Designing a minibinder against a Pezizomycotina thioesterase domain protein

A binder for this site on a thioesterase domain-containing protein from Pezizomycotina had to reconcile two kinds of chemistry. The target's helices offered leucine, isoleucine and valine side chains, along with glycines that left the backbone exposed, while arginines and glutamates lay close by. Covering the nonpolar surface meant accommodating those charges too. All structures and binding effects described here were model predictions, and experiments might show something different.

Target sequence: MSPKMVDEAGEILRILGRDWRELVAGSEGYLTDEKRAGLHRHNIVWGEQDSMGHVNNVMYVRFAESARCNWILNYSQHLDPTHQRQWRELLTSRGIGLILKSITVDFKFPMTWPDRISVYHKLRSRPDEATESLVLDVLIISELRQRPAARCLEESVVYDYRTAKKSTLEPFMLHQLRNTFDLQEAAKKESHAKVQHIEQRVRHLETQTWDRPDAKEDFGSAQVP

Starting binder sequence: PADILRRMLRDYALFPKVFDNPGPFDDEELIGAAKMIAEQILERYEEAKENGKTPKNKSQAREALDAIIKIAEKFGDDELKELAEEAKEVVDQ

Predicted structure:
């Protein structure tokens, strides 16, 4: 292995080490910016495990809920502070609020302590003036394993507690959520392009190493993708 | 990103050389890369064990994991250290 090839491999590893959340989650449209994430590197505590030695399945619903609330509060604090009070009211029963109608959890692998999680939400579709519920995809990532541990699908109904009826979102909320959806679509494209570029660099590296007769392909463990 | 690392893991000797000269890495990049490599080694060896196979590159995998343990100790990253030690136990089986 030449010093030049070691340097190229190192650069690829640096990009992966820096950008893995964007590459994993962004490719599916999740926005991984910390001002948008519901949870970032949230610590798993030992007591969240059960007698099976893994994080109890119920805790995944709790993680999704906490992240959902923070995802909404990010609009209050960071994304649209002009309407801070109205965004905060979505999490209350004093006006227009959100009621969780359903959550489905798809468990990918059991997490164990110690670990941390990052949790992202995305809008499944672009909302409009008739929208009476938010359908959100959720990605719960193990920071240790750098991959999804669970996925959720949440439906939260927009509800007017003053009239006790379903309602629609305020125009300023629609504006912000439509912008978020457009950013989600852009993140998919950007992340896919980034992955393709990295794959090209690895392919070039492979042609400089695997074309030799003494290549280490005979380790007995080479698996073709 | 996992597919990229599986292709690069065909030559484990690469990783100790990269980690011996980490000057271009910032701390987040180095820790992130080390976790990816440790996880991929663990996953590969667990798959091999479940299929009744033994990879022939054990000494090189062990060397990479030793470098990762040094990184974990340097940064006080107990989670990474435990992952790398778990992977090392699986490699040694």

The starting binder served as the working design, and the first variant introduced R10K. The binder's loop residue Arg10 had rested against target Trp210 and formed a salt bridge with Glu217. Predicted affinity increased, and Lys10 was carried forward. The lysine made no persistent contact with the target, so the contacts did not explain the gain.

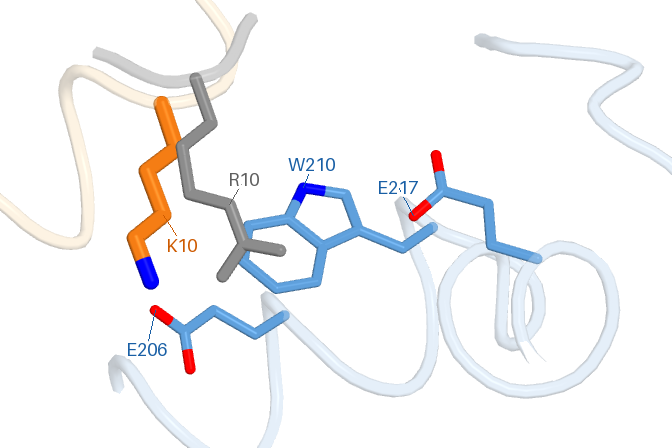
R10K near target Glu206, Trp210 and Glu217, with the old side chain in gray, the new one in orange and target residues in blue. Dashes in these pictures mark polar contacts in a single prediction; some don't hold up in repeat predictions, and the text doesn't count them.

I4L altered the binder's first helix, where Ile4 lay against target Val195, Ile198 and Glu199. This variant was expected to be a weaker binder, and Ile4 stayed. Leucine kept the Ile198 and Glu199 contacts but lost Val195, suggesting that moving the side-chain branch left some nonpolar surface uncovered in this pose.

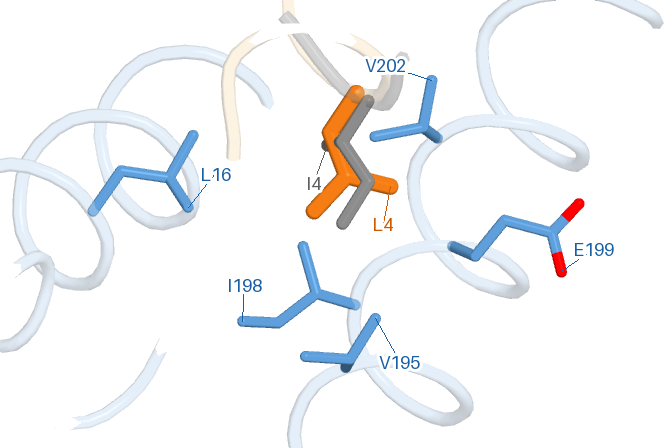
I4L with target Leu16, Val195, Ile198, Glu199 and Val202.

E39R reversed a charge in the binder's third helix, where Glu39 formed a salt bridge with target Arg145. Predicted affinity fell sharply, and the substitution was dropped. Arg39 hydrogen-bonded to the backbone of target Leu144 and still touched Arg145, but putting a positive charge beside that arginine probably cost far more than the new bond returned.

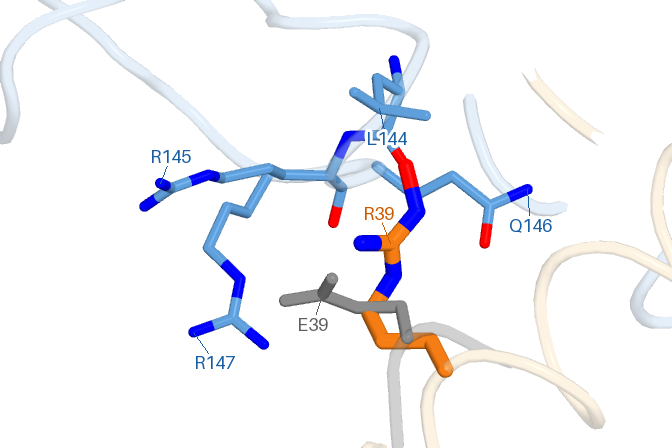
E39R beside target Leu144, Arg145, Gln146 and Arg147.

L14Y/F25I/I37F changed three nonpolar binder residues. Leu14 had touched target Met1 and Ala9, Phe25 had covered Gly10, Leu13 and Arg14, and Ile37 had met Leu13. The variant underperformed badly in silico and was discarded. It could not be placed reliably on the target. The reshaped face may have fitted the helix poorly, but no single substitution could be blamed.

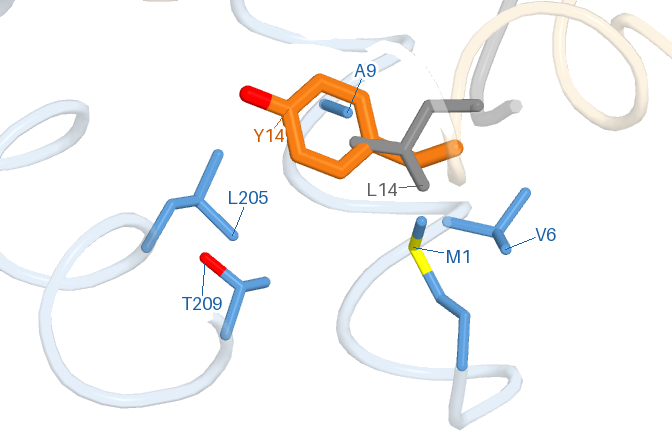
L14Y with target Met1, Val6, Ala9, Leu205 and Thr209.

R7Q removed a charge from the binder's first helix, where Arg7 paired with target Glu206. Predicted affinity was much lower, so Arg7 remained. Glutamine only grazed target Glu199, Val202 and Trp210. Losing the salt bridge was the likely cause, and a new contact between binder Lys56 and target Phe219 did not compensate.

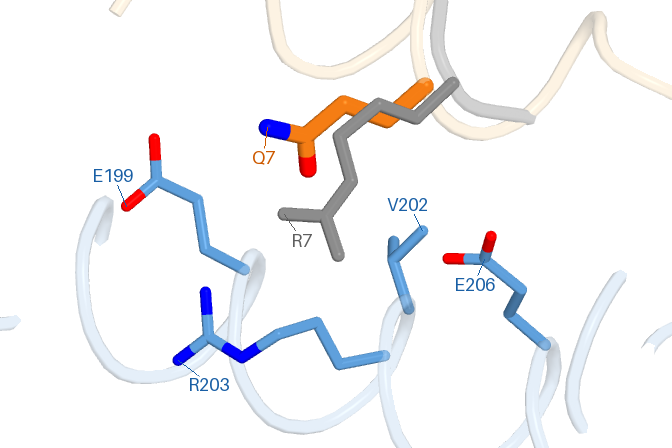
R7Q near target Glu199, Val202, Arg203 and Glu206.

F25D put an acid in place of the binder's loop phenylalanine, which lay over target Gly10, Leu13 and Arg14. Predicted affinity decreased, and Phe25 was kept. Aspartate found no lasting partner, and target Arg14 lost its hydrogen bond to the backbone of binder Pro24 and its salt bridge to binder Glu29. The ring probably both covered the surface beside the glycine and supported those neighboring interactions.

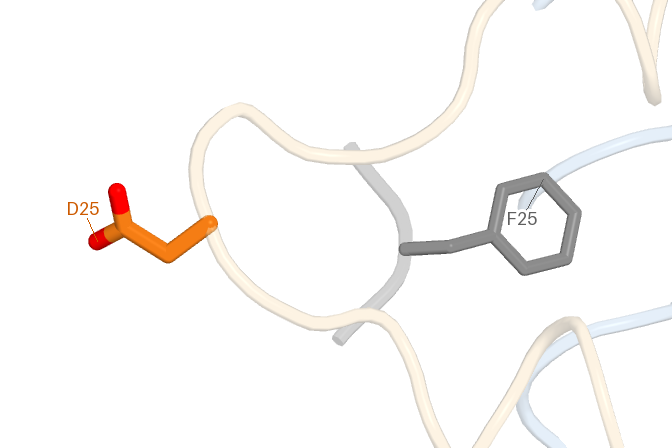
F25D with the old binder laid onto the new pose and no target residue close enough to be drawn.

D11T changed a binder loop aspartate that only brushed target Thr209 and Trp210. The variant was expected to be a much weaker binder and was set aside. Threonine actually settled against Trp210, so the contacts did not account for the loss. Its branch next to the backbone may have suited the loop's conformation poorly.

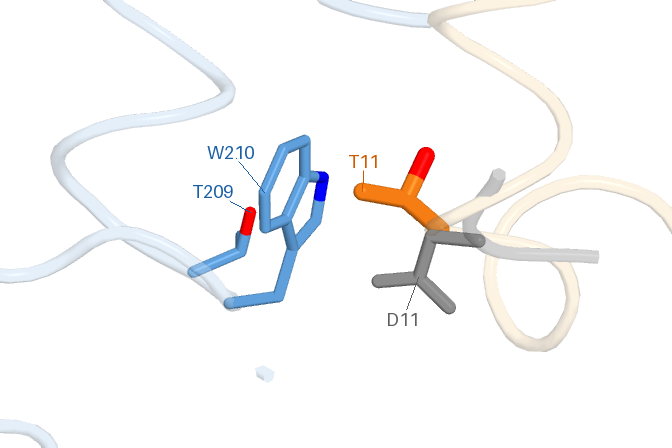
D11T beside target Thr209 and Trp210.

In V18Y/F25L/L83F, the original binder residues all lay at the interface: Val18 on target Val6, Ala9 and Gly10, Phe25 on Gly10, Leu13 and Arg14, and Leu83 on Leu144. Predicted affinity dropped steeply, leaving the working design as it was. No dependable binding pose emerged. Tyrosine may have been too large for valine's place, although its effect could not be separated from the others.

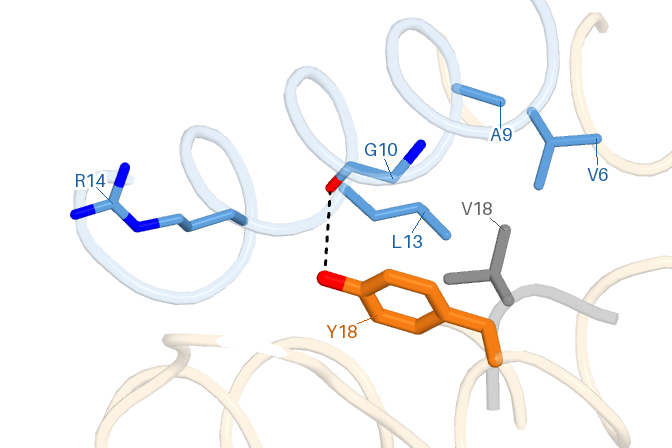
V18Y with target Val6, Ala9, Gly10, Leu13 and Arg14.

G32N added a side chain in the binder's third helix, where Gly32 had offered only a backbone hydrogen bond to target Gln146. The variant outperformed the working design in silico and replaced it. Asn32 kept that bond, made another to the backbone of target Gly17, and nestled against Gly17 and Trp20. A small amide apparently suited the space over the glycine, even though binder Glu29 lost its salt bridge to target Arg18.

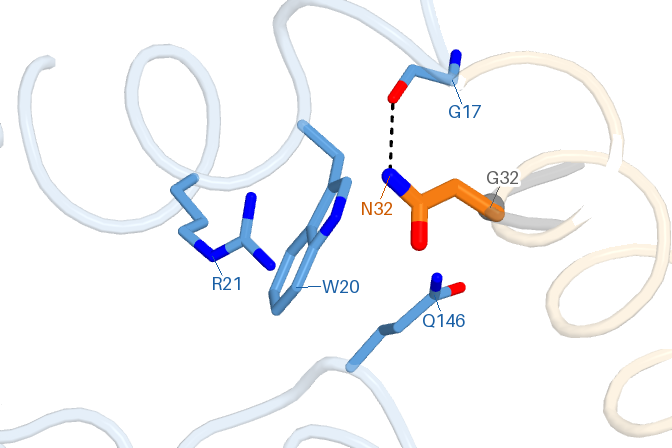
G32N among target Gly17, Trp20, Arg21 and Gln146.

L9F/E43M/N57Q followed. The binder's loop residues Leu9 and Asn57 had no consistent target contacts, while Glu43 in the third helix formed a salt bridge with target Arg147. Predicted affinity was higher, and all three substitutions entered the working design. The pose shifted, and Phe9 lay against target Ile12, Leu13, Leu16 and Val202, while Met43 hardly reached Arg147 and Gln57 remained free. Binder Leu5 moved from target Leu16 to Leu23, and binder Met8 gained Ile198. A ring bridging two target helices was a plausible source of the gain, but it was not tested alone.

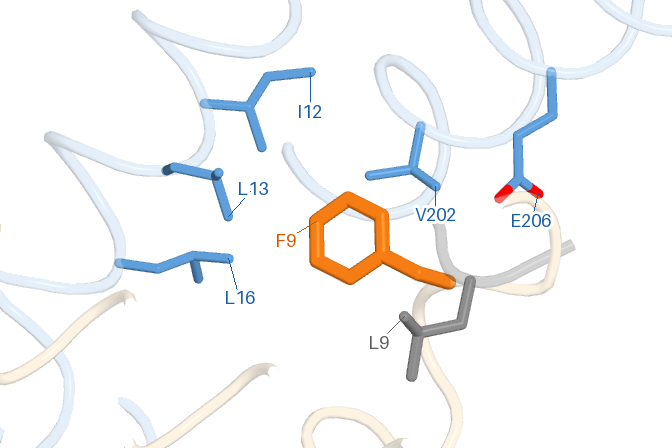
L9F with target Ile12, Leu13, Leu16, Val202 and Glu206, the old binder laid onto the new pose.

P1A/F9L/K10E edited the binder's N-terminal region. Pro1 had skimmed target Ser27 and Glu28, Phe9 had occupied the nonpolar patch around Leu16, and Lys10 by now touched Trp210 and bonded through its backbone to Glu206. Predicted affinity was far lower, and none of the changes was kept. The pose moved, and all three new residues lacked stable contacts. Losing the ring and bringing an acid near target Glu206 could each have contributed.

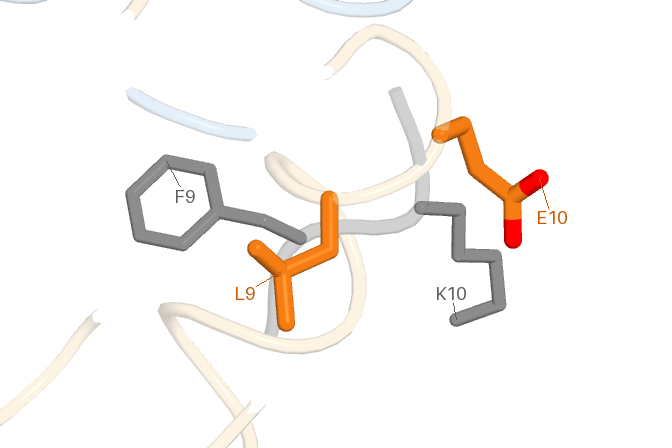
F9L/K10E with the old binder laid onto the new pose and no target residue close enough to be drawn.

A2V enlarged a residue in the binder's first helix that made only glancing contact with target Val24 and Pro148. Predicted affinity was essentially unchanged, and Ala2 stayed. Valine did rest on Val24, but extra contact at this edge seemed to be worth little.

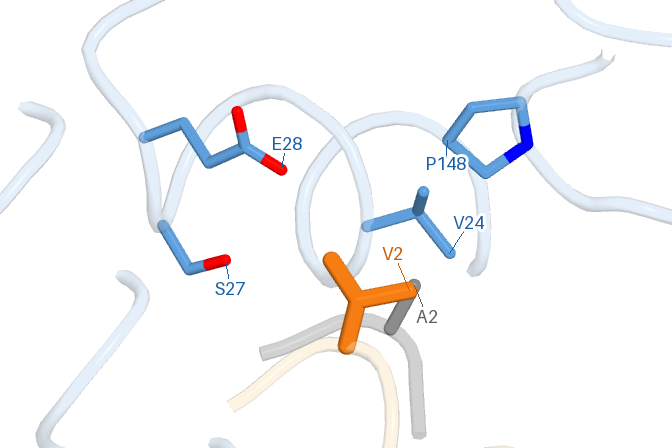
A2V near target Val24, Ser27, Glu28 and Pro148.

M8V shortened the binder loop residue that stretched across target Ile198, Glu199 and Val202. The variant underperformed in silico, so Met8 was retained. Valine kept Val202 and gained a backbone hydrogen bond to target Arg203, but no longer engaged Ile198 or Glu199. Methionine's reach probably mattered more than the added bond.

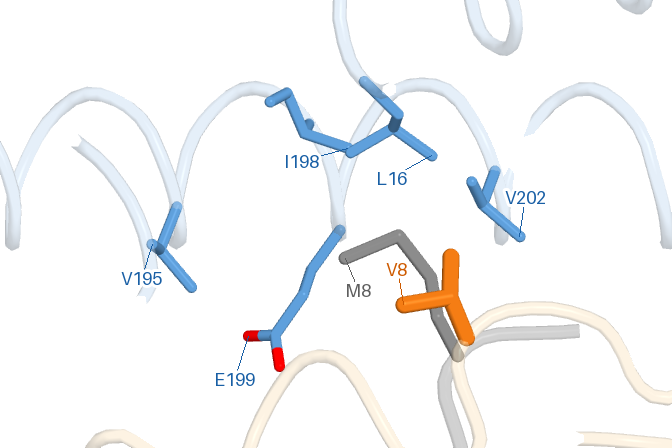
M8V with target Leu16, Val195, Ile198, Glu199 and Val202.

F19L/A33N/K53Y replaced binder Phe19 and Ala33, both in contact with target Leu13, and Lys53, which lay on target Phe219. This combination was expected to be a far weaker binder and was not adopted. In a shifted pose, Leu19 and Tyr53 had no steady partners, while Asn33 touched Leu13 and hydrogen-bonded to its backbone. Disturbing the nonpolar cover of Leu13 may have hurt, though the individual effects remained unresolved.

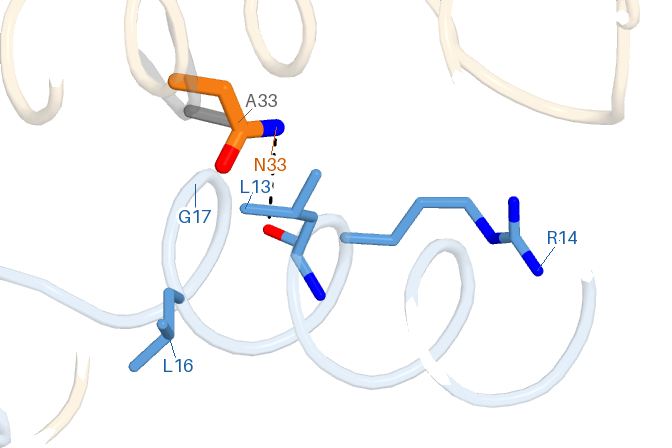
A33N with target Leu13, Arg14, Leu16 and Gly17.

D11N neutralized binder Asp11, which in this working design hydrogen-bonded to target Thr209 and Trp210 and, through its backbone, to Glu206. Predicted affinity stayed about level, and Asp11 remained. Asparagine kept the Glu206 interactions but lost the other bonds. Given the earlier threonine result, shape may have mattered more here than charge, although the two substitutions were made in different backgrounds.

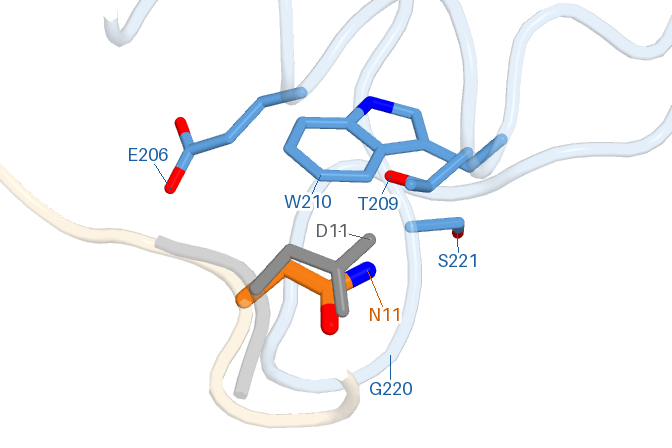
D11N with target Glu206, Thr209, Trp210, Gly220 and Ser221.

I4L was then tried in the updated background, where binder Ile4 touched target Val195 and Glu199. The variant performed about as well in silico as the working design, which kept Ile4. This time leucine preserved both contacts, consistent with the earlier penalty having come from losing Val195.

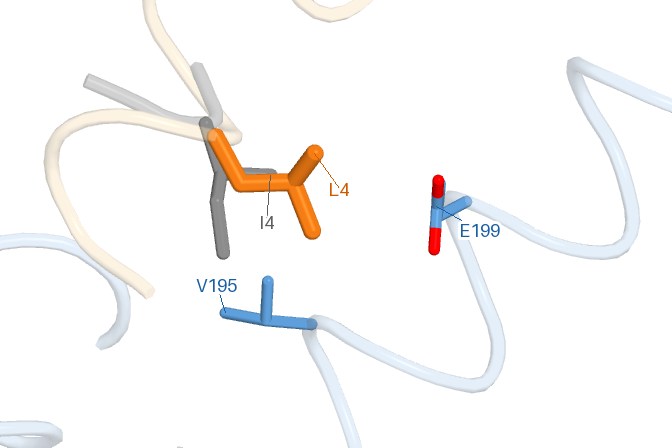
I4L beside target Val195 and Glu199.

L80Q made a residue in the binder's fifth helix polar, at a position where leucine had scarcely touched target Leu144. Predicted affinity decreased greatly, and Leu80 was kept. Glutamine's contact was just as marginal, yet distant contacts changed, with binder Leu5 leaving target Leu23 and binder Met8 leaving Ile198. The local contacts offered no explanation, but Leu80 may have supported the binder's own fold.

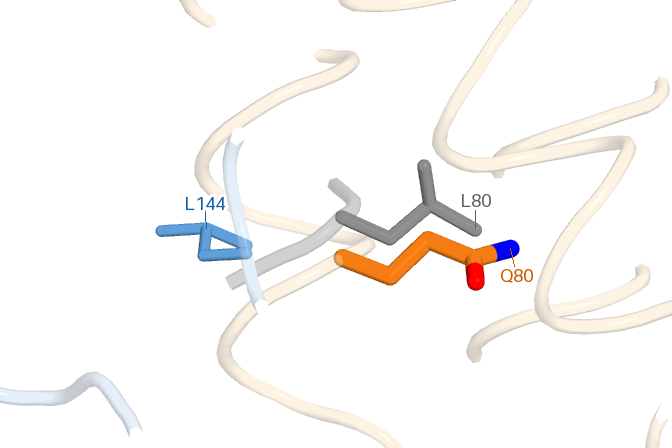
L80Q near target Leu144.

N32R lengthened and charged binder Asn32, which sat against target Gly17 and Trp20 and hydrogen-bonded to Gly17 and Gln146. Predicted affinity was much lower, and Asn32 stayed. The pose shifted, and arginine retained only the contact with Gly17, without the hydrogen bonds. It was probably too long for the space and poorly matched to nearby target Arg18 and Arg21.

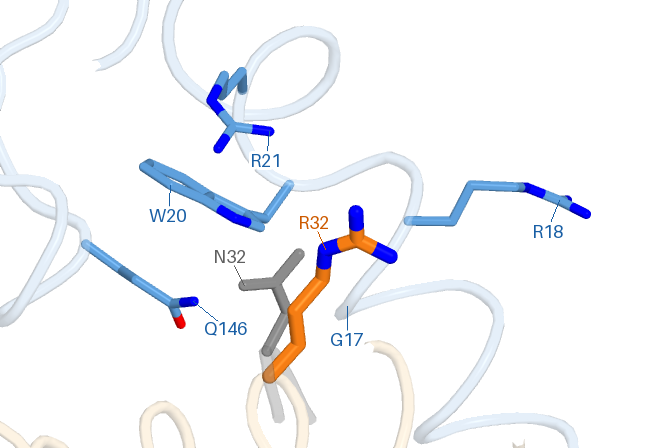
N32R among target Gly17, Arg18, Trp20, Arg21 and Gln146.

The best design overall therefore carried L9F/R10K/G32N/E43M/N57Q. It was expected to be a much stronger binder than the starting design, and its interface was predicted with confidence.

Final binder sequence: PADILRRMFKDYALFPKVFDNPGPFDDEELINAAKMIAEQILMRYEEAKENGKTPKQKSQAREALDAIIKIAEKFGDDELKELAEEAKEVVDQ

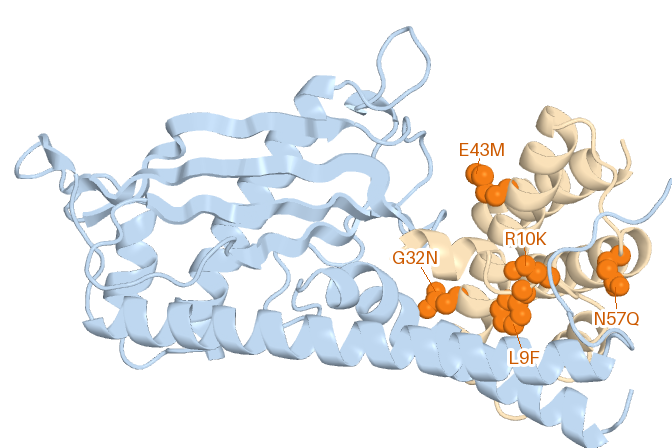
The whole final complex, with the target in pale blue, the binder in pale orange and the side chains that differ from the start as orange spheres.

Taken together, the predictions favored close nonpolar coverage of target Leu13 and the neighboring helical surface. Binder Phe9, Phe15, Phe19, Phe25, Ala33 and Ile37 gathered around that leucine, Leu14 and Val18 covered the helix around Ala9, and Met8 reached Ile198 and Val202. Single substitutions supported a ring at binder position 25 and a long nonpolar chain at position 8, while the case for Phe9 rested on combined changes. Polar positions called for a small amide at 32 against target Gly17, an acid at 39 facing target Arg145, aspartate or asparagine at 11, and arginine at 7, with lysine preferred over arginine at 10. The predictions argued against arginine at binder positions 32 and 39, threonine at 11, a polar replacement for Leu80, and reshaping several nonpolar contact residues at once.